User: The target is uracil-DNA glycosylase: MTDQPDLFGLAPDAPRPIIPANLPEDWQEALLPEFSAPYFHELTDFLRQERKEYTIYPPAPDVFNALRYTPLGEVKVLILGQDPYHGPNQAHGLSFSVRPGVRVPPSLRNIYKELTEDIPGFVAPKHGYLRSWAEQGVLLLNAVLTVRAGQANSHQGKGWEHFTDAVIKAVNAKEERVVFILWGSYARKKKKLITGKNHVVIESGHPSPLSEQYFFGTRPFSKTNEALEKAGRGPVEWQLPATVTEE
The starting design is a 64-residue minibinder: SEYEESRSYLEKKFEIAEGSENLERISFLESIMDILYYYEEQGDPQSIKDFMEINKKNEFLKIR

In silico complex, binder last:
Amino acid sequence: MTDQPDLFGLAPDAPRPIIPANLPEDWQEALLPEFSAPYFHELTDFLRQERKEYTIYPPAPDVFNALRYTPLGEVKVLILGQDPYHGPNQAHGLSFSVRPGVRVPPSLRNIYKELTEDIPGFVAPKHGYLRSWAEQGVLLLNAVLTVRAGQANSHQGKGWEHFTDAVIKAVNAKEERVVFILWGSYARKKKKLITGKNHVVIESGHPSPLSEQYFFGTRPFSKTNEALEKAGRGPVEWQLPATVTEE
Amino acid sequence: SEYEESRSYLEKKFEIAEGSENLERISFLESIMDILYYYEEQGDPQSIKDFMEINKKNEFLKIR
């Protein structure tokens, strides 16, 4: 944290770091250059205007939930999604996850089918709320963190990709092993950012029904736990609670 | 059904996107399927039509 502007000497409209509320301290430190960058200010201005004109998902308090639930020091696994669900009551800031009471989307149903074959004793819950994975160190990150209701990829190319690349790079800089799960061609493009020698990359097709033939049988969940155990890190308990509530 | 027609349309676009290795288009199509399913569950074909009409204006669906 060098070269920050002196807040007491600044003009009223001078740029300042934009730090999301309640972000874990380690993420604040790792991402300070992003929060201080002109592109992030431009992105924030764009989002303020968008929220005046459109319904934007997830709600503003939820945008950074992946980082809130999974501090940088606790990251064991990173699963990369593209952009948030854009239907009502779905997105809450974790990739692939939907709020309690929302029907499980097809990609997540395919994830549950693979878990059933991959992890002995896994029982698919009737919900798609993945917070218990995040609380165990699974960073459920989307490449783009906001979207207009009903308009897929409407916030692509607005700066989120620069920000989430910095998140991936911060995880890559950890010395402890992290398992990166890259589903689909776009996510697999990010493999080049993962250079740490202790890390493991697990790649396959995306769990979407459109690409599921390249996803089923790839066993990413047991492979993740094998990689974590070889590095002396505890495995992920992939079983989800049968019932959930939001906090 | 409206869902099946929309799904078939997206499957055709997906094959083209794979052939051209357009990674952003591939990802767009993969993600849009989850939302199409959401509208199918609402049991209202008009919601599917509305969703598809809005998203067919997207550059990833306008092209062949």
How does it sit?

Model: Its second helix makes most of the contacts, running from target Tyr186 and Lys189, past His86, to Arg103 and Arg109. The first helix touches target Leu210, and the third meets the loop around target Gln151. All structures and outcomes here are predictions, with no measurements behind them. Each trial is compared with the best design so far, the reference.

User: Binder Met33 rests against target Leu210. Is predicted binding up, down or flat after Met33 to Phe?

Model: Down. The ring keeps Leu210 and adds target Pro209, so the contacts alone don't explain the drop.

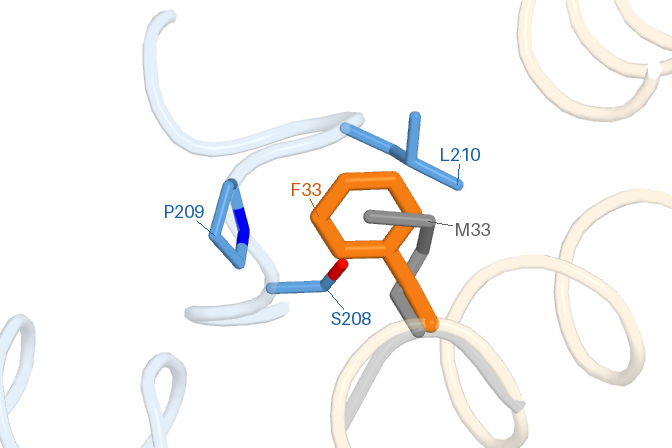
Met33 to Phe, with the old side chain gray, the new one orange, and target Ser208, Pro209 and Leu210 blue. These views use one predicted model apiece and draw its polar contacts as dashes; only those that persist from model to model count as bonds in the text.

User: Binder Phe28 touches target Ala152 and Asn153, Glu30 hydrogen-bonds to target Ser208 and Ser211, and Phe51 meets target His86. True or false: Phe28 to Met, Glu30 to Pro and Phe51 to Glu together raise predicted affinity.

Model: False; it falls sharply, and no reliable pose emerges. A mid-helix proline may distort the backbone, but the mutations can't be judged separately.

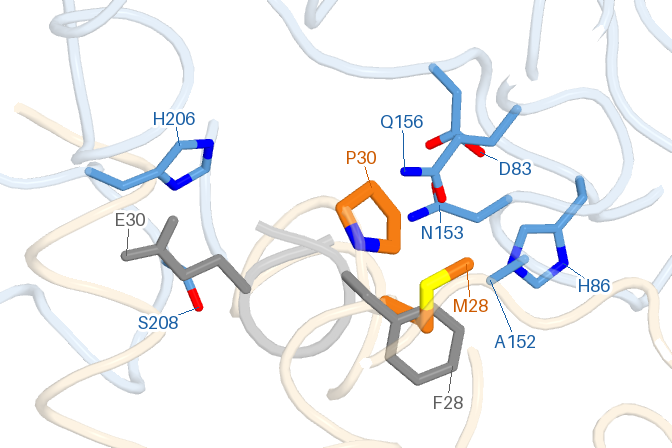
Glu30 to Pro and Phe28 to Met, laid onto the reference pose, near target Ala152, Asn153, His206 and Ser208.

User: Binder Phe14, in the first helix, leans on target Leu210. What affinity change is expected from Phe14 to Met?

Model: A large decrease, with the binder's placement uncertain. A flexible chain probably supports that leucine less well than a flat ring.

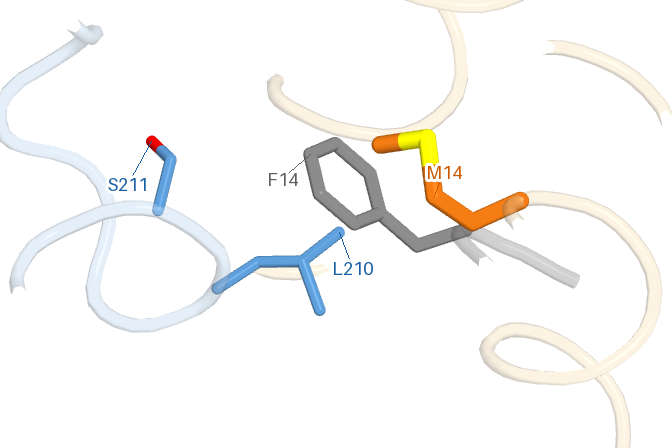
Phe14 to Met beside target Leu210 and Ser211.

User: At the same contact, where does Phe14 to Tyr land relative to the reference?

Model: Below it in predicted binding, without a dependable pose. The loss is smaller than with methionine, suggesting that the ring helps but a hydroxyl suits this greasy spot poorly.

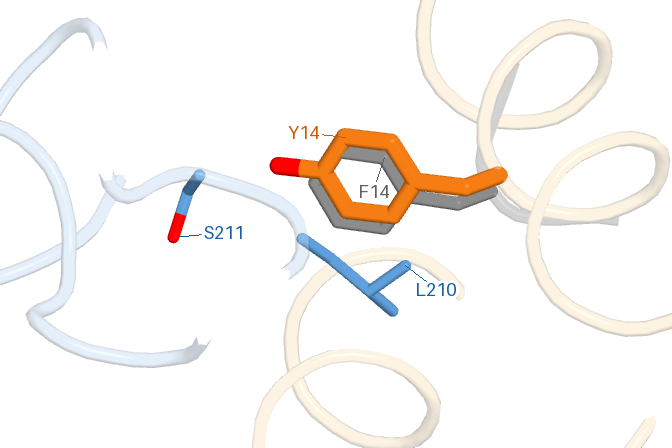
Phe14 to Tyr beside target Leu210 and Ser211.

User: Binder Phe28 lies on target Ala152, Asp34 hydrogen-bonds to target Ser107, and Tyr38 touches target Gly87, Pro88 and Gln90. Is combining Phe28 to Ile, Asp34 to His and Tyr38 to Phe bad news?

Model: Yes, very bad for predicted binding, and the new contacts are unclear. Aspartate bonds to both the backbone and side chain of Ser107, which bulkier histidine may not manage, though any of the mutations could contribute.

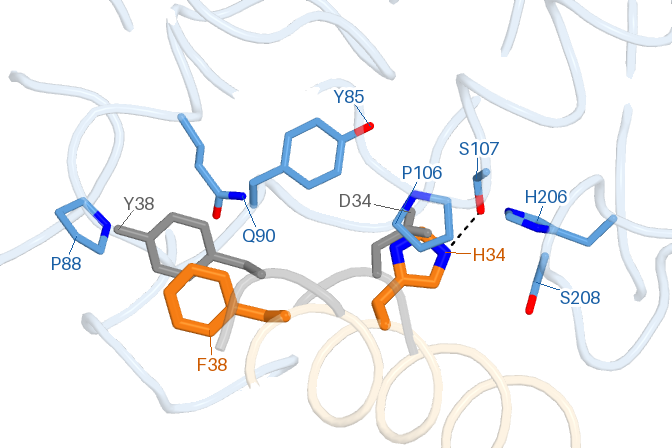
Asp34 to His and Tyr38 to Phe near target Pro88, Gln90, Pro106 and Ser107.

User: Up, down or flat after binder Phe28 to Trp, against target Ala152 and Asn153?

Model: Predicted binding is flat, so the starting design remains the reference. Tryptophan keeps Asn153 and hydrogen-bonds to the backbone of Ala152. That bond may merely replace one to water.

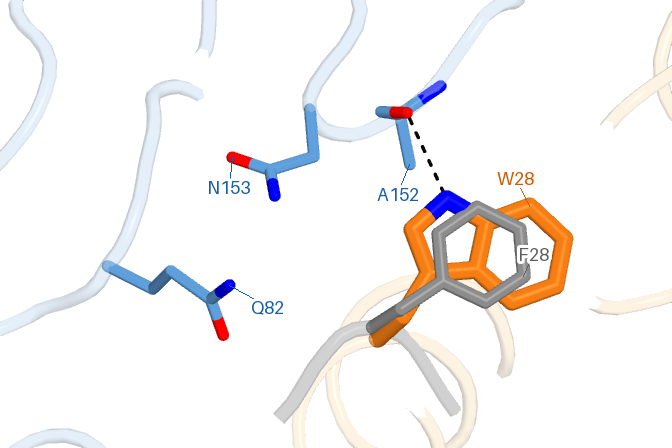
Phe28 to Trp with target Gln82, Ala152 and Asn153.

User: Binder Glu30 sits against target His206 while bonding to Ser208 and Ser211. True or false: Glu30 to Tyr boosts modelled affinity.

Model: False; it goes down. The pose is too uncertain to show why.

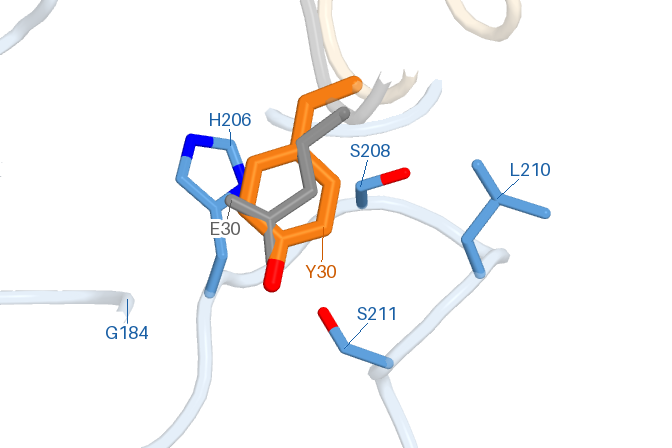
Glu30 to Tyr among target His206, Ser208, Leu210 and Ser211.

User: Binder Leu23, early in the second helix, touches target Ser185 and Lys189. What is the expected affinity change for Leu23 to Pro?

Model: An increase, making this the new reference. Proline keeps both contacts and adds target Tyr186. It often suits a helix's first turn, where its missing backbone NH costs little, and it may steady this end.

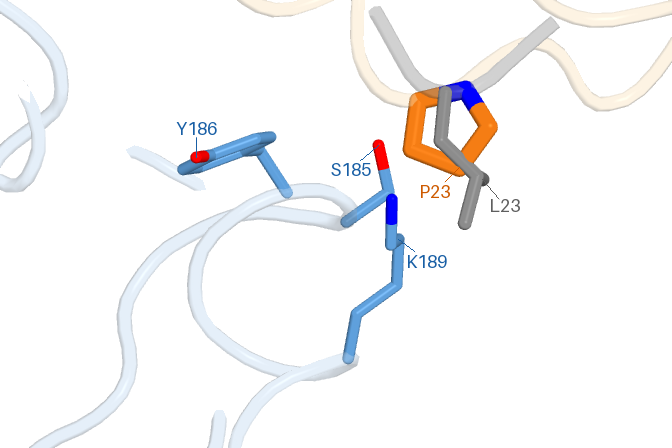
Leu23 to Pro with target Ser185, Tyr186 and Lys189.

User: Binder Ile26 only grazes target Ser185. Where does Ile26 to Pro land?

Model: Far below the reference in predicted binding, with no trustworthy pose. A turn deeper into the helix, proline probably breaks backbone hydrogen bonding.

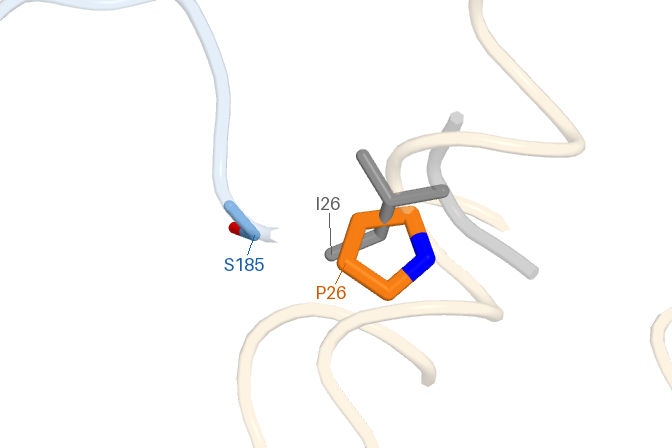
Ile26 to Pro beside target Ser185.

User: Binder Glu30 still touches target His206 and Ser208 and bonds to Ser211. Is Glu30 to Asn bad news?

Model: Yes, predicted binding drops steeply, and the placement is doubtful. The shorter side chain may fail to reach Ser211.

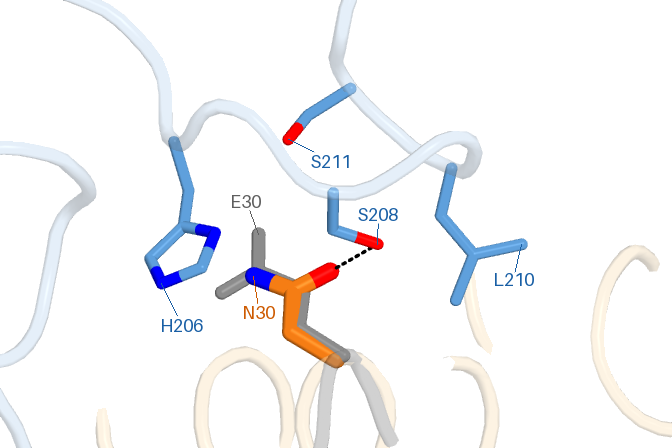
Glu30 to Asn near target His206, Ser208 and Ser211.

User: Binder Pro23 meets target Tyr186, Asp34 bonds to target Ser107, and Tyr37 now touches target Pro106 and Pro209. Up, down or flat after Pro23 to Tyr, Asp34 to Val and Tyr37 to Asn?

Model: Far down in the prediction, leaving no clear pose. Valine's side chain can't hydrogen-bond to Ser107, a plausible cause that this trial doesn't isolate.

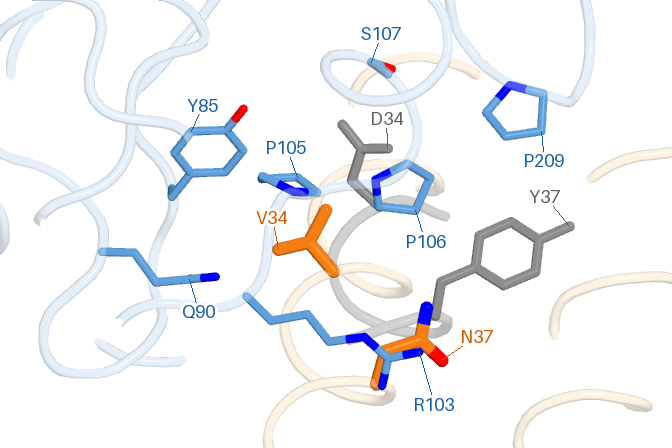
Asp34 to Val and Tyr37 to Asn near target Pro106, Ser107 and Pro209.

User: True or false: binder Tyr37 to Ile alone, against those same target prolines, raises predicted affinity.

Model: True, by a large margin, and it joins Pro23 in the reference. Isoleucine keeps both contacts, while binder Tyr38 gains target Arg103, Pro105 and Pro106. A compact hydrophobic side chain may fit the proline rings while letting its neighbor settle closer.

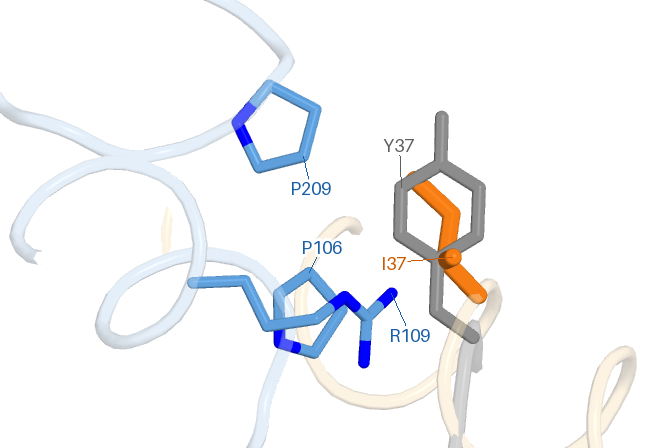
Tyr37 to Ile with target Pro106, Arg109 and Pro209.

User: Binder Ser27 touches target Tyr186, Phe28 covers target Ala152 and Asn153, and Ser31 brushes target Asp83, His86 and Ala152. Where does the variant with Ser27 to Gln, Phe28 to Gln and Ser31 to Ile land?

Model: Far below the reference in predicted binding. Gln27 hydrogen-bonds to target Gln82, which Ile31 also touches, but Gln28 only skims target Asn153 and Gln156. Binder Ile32 loses target Ala152, and binder Asn55 loses its bond to target Gly150. Loosening that loop may outweigh the gains, though no single mutation can be blamed.

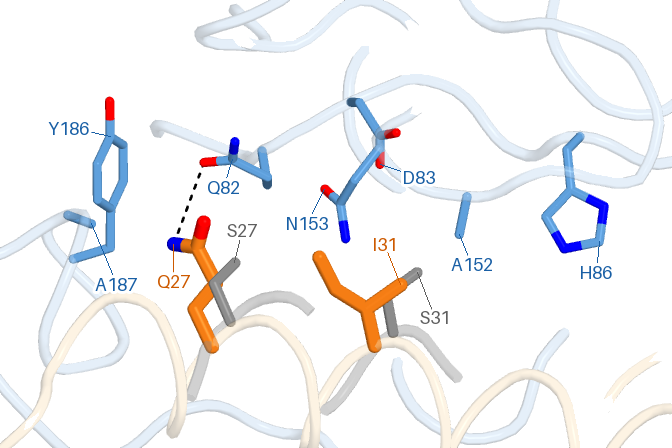
Ser27 to Gln and Ser31 to Ile near target Gln82, His86, Ala152 and Tyr186.

User: Binder Glu30 bonds to target Ser208 and Ser211, while binder Ile35 and Phe51 touch target His86. Is combining Glu30 to Tyr, Ile35 to Gln and Phe51 to Leu bad news?

Model: No, it's good news for predicted binding, and all three enter the reference. Tyr30 lies along target His206, Ser208 and Leu210 and bonds to Ser211. Gln35 keeps His86 and hydrogen-bonds to target Gln90, while Leu51 makes only glancing contact. Binder Ser31 also gains a bond to His86. Tyr30 alone lowered predicted affinity in the starting design, so its effect may depend on its companions or on Pro23 and Ile37.

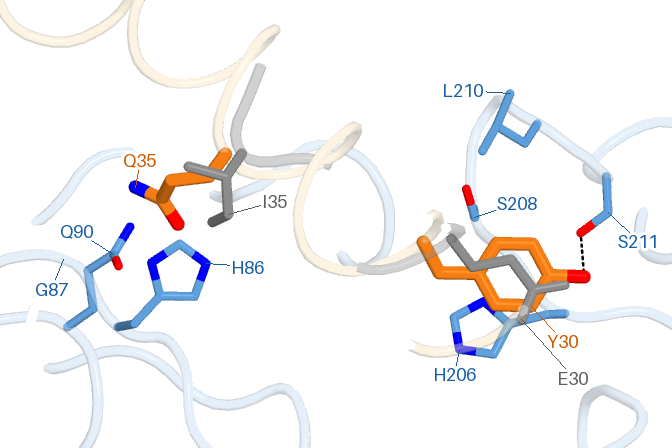
Glu30 to Tyr and Ile35 to Gln with target His86, Gln90, His206 and Ser211.

User: Binder Gln42 rests on target Arg103. Up, down or flat after Gln42 to Leu?

Model: Flat in the prediction, so Gln42 stays. Leucine touches the same arginine, suggesting that this contact doesn't need the amide.

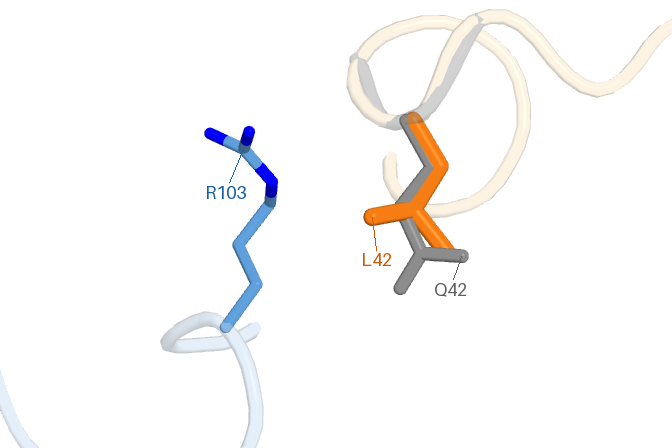
Gln42 to Leu beside target Arg103.

User: Which design is best overall?

Model: The one carrying Leu23 to Pro, Glu30 to Tyr, Ile35 to Gln, Tyr37 to Ile and Phe51 to Leu. It is predicted to bind far better than the start, with a confidently modelled interface.

Its sequence is: SEYEESRSYLEKKFEIAEGSENPERISFLYSIMDQLIYYEEQGDPQSIKDLMEINKKNEFLKIR

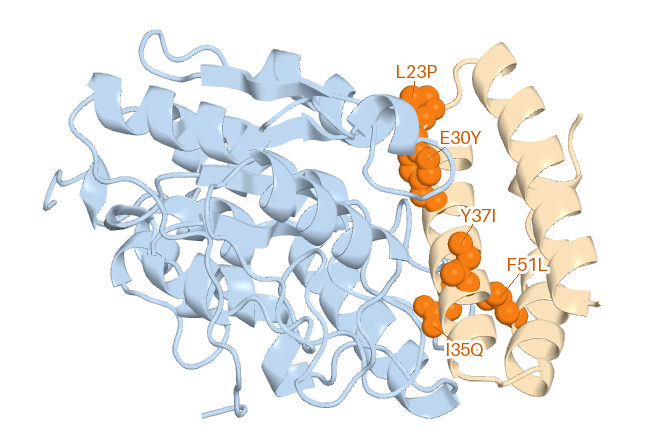
The final complex, with the target pale blue, the binder pale orange and the mutated side chains as orange spheres.

User: What does this target want from a binder?

Model: The predictions favor an unbroken second helix with well-fitted hydrophobic contacts. The clearest gains are binder Ile37, compact against target Pro106 and Pro209, and binder Pro23, at the helix's beginning beside target Tyr186. Target Leu210 is best served by binder Phe14 and Met33, and the target's Ala152 loop accepts Phe or Trp at binder position 28.

The favored polar contacts join binder Asp34 to target Ser107 and binder Asn55 to the target backbone at Gly150 and Ala152, although neither is tested alone. Binder Tyr30, Gln35 and Leu51 are supported only as a set.

In the binder, the predictions argue against proline deeper in the helix, Met or Tyr at 14, Asn at 30 and Phe at 33. They also disfavor the combinations that replace Asp34 or loosen the hold on the target's Ala152 loop, even when new contacts appear elsewhere.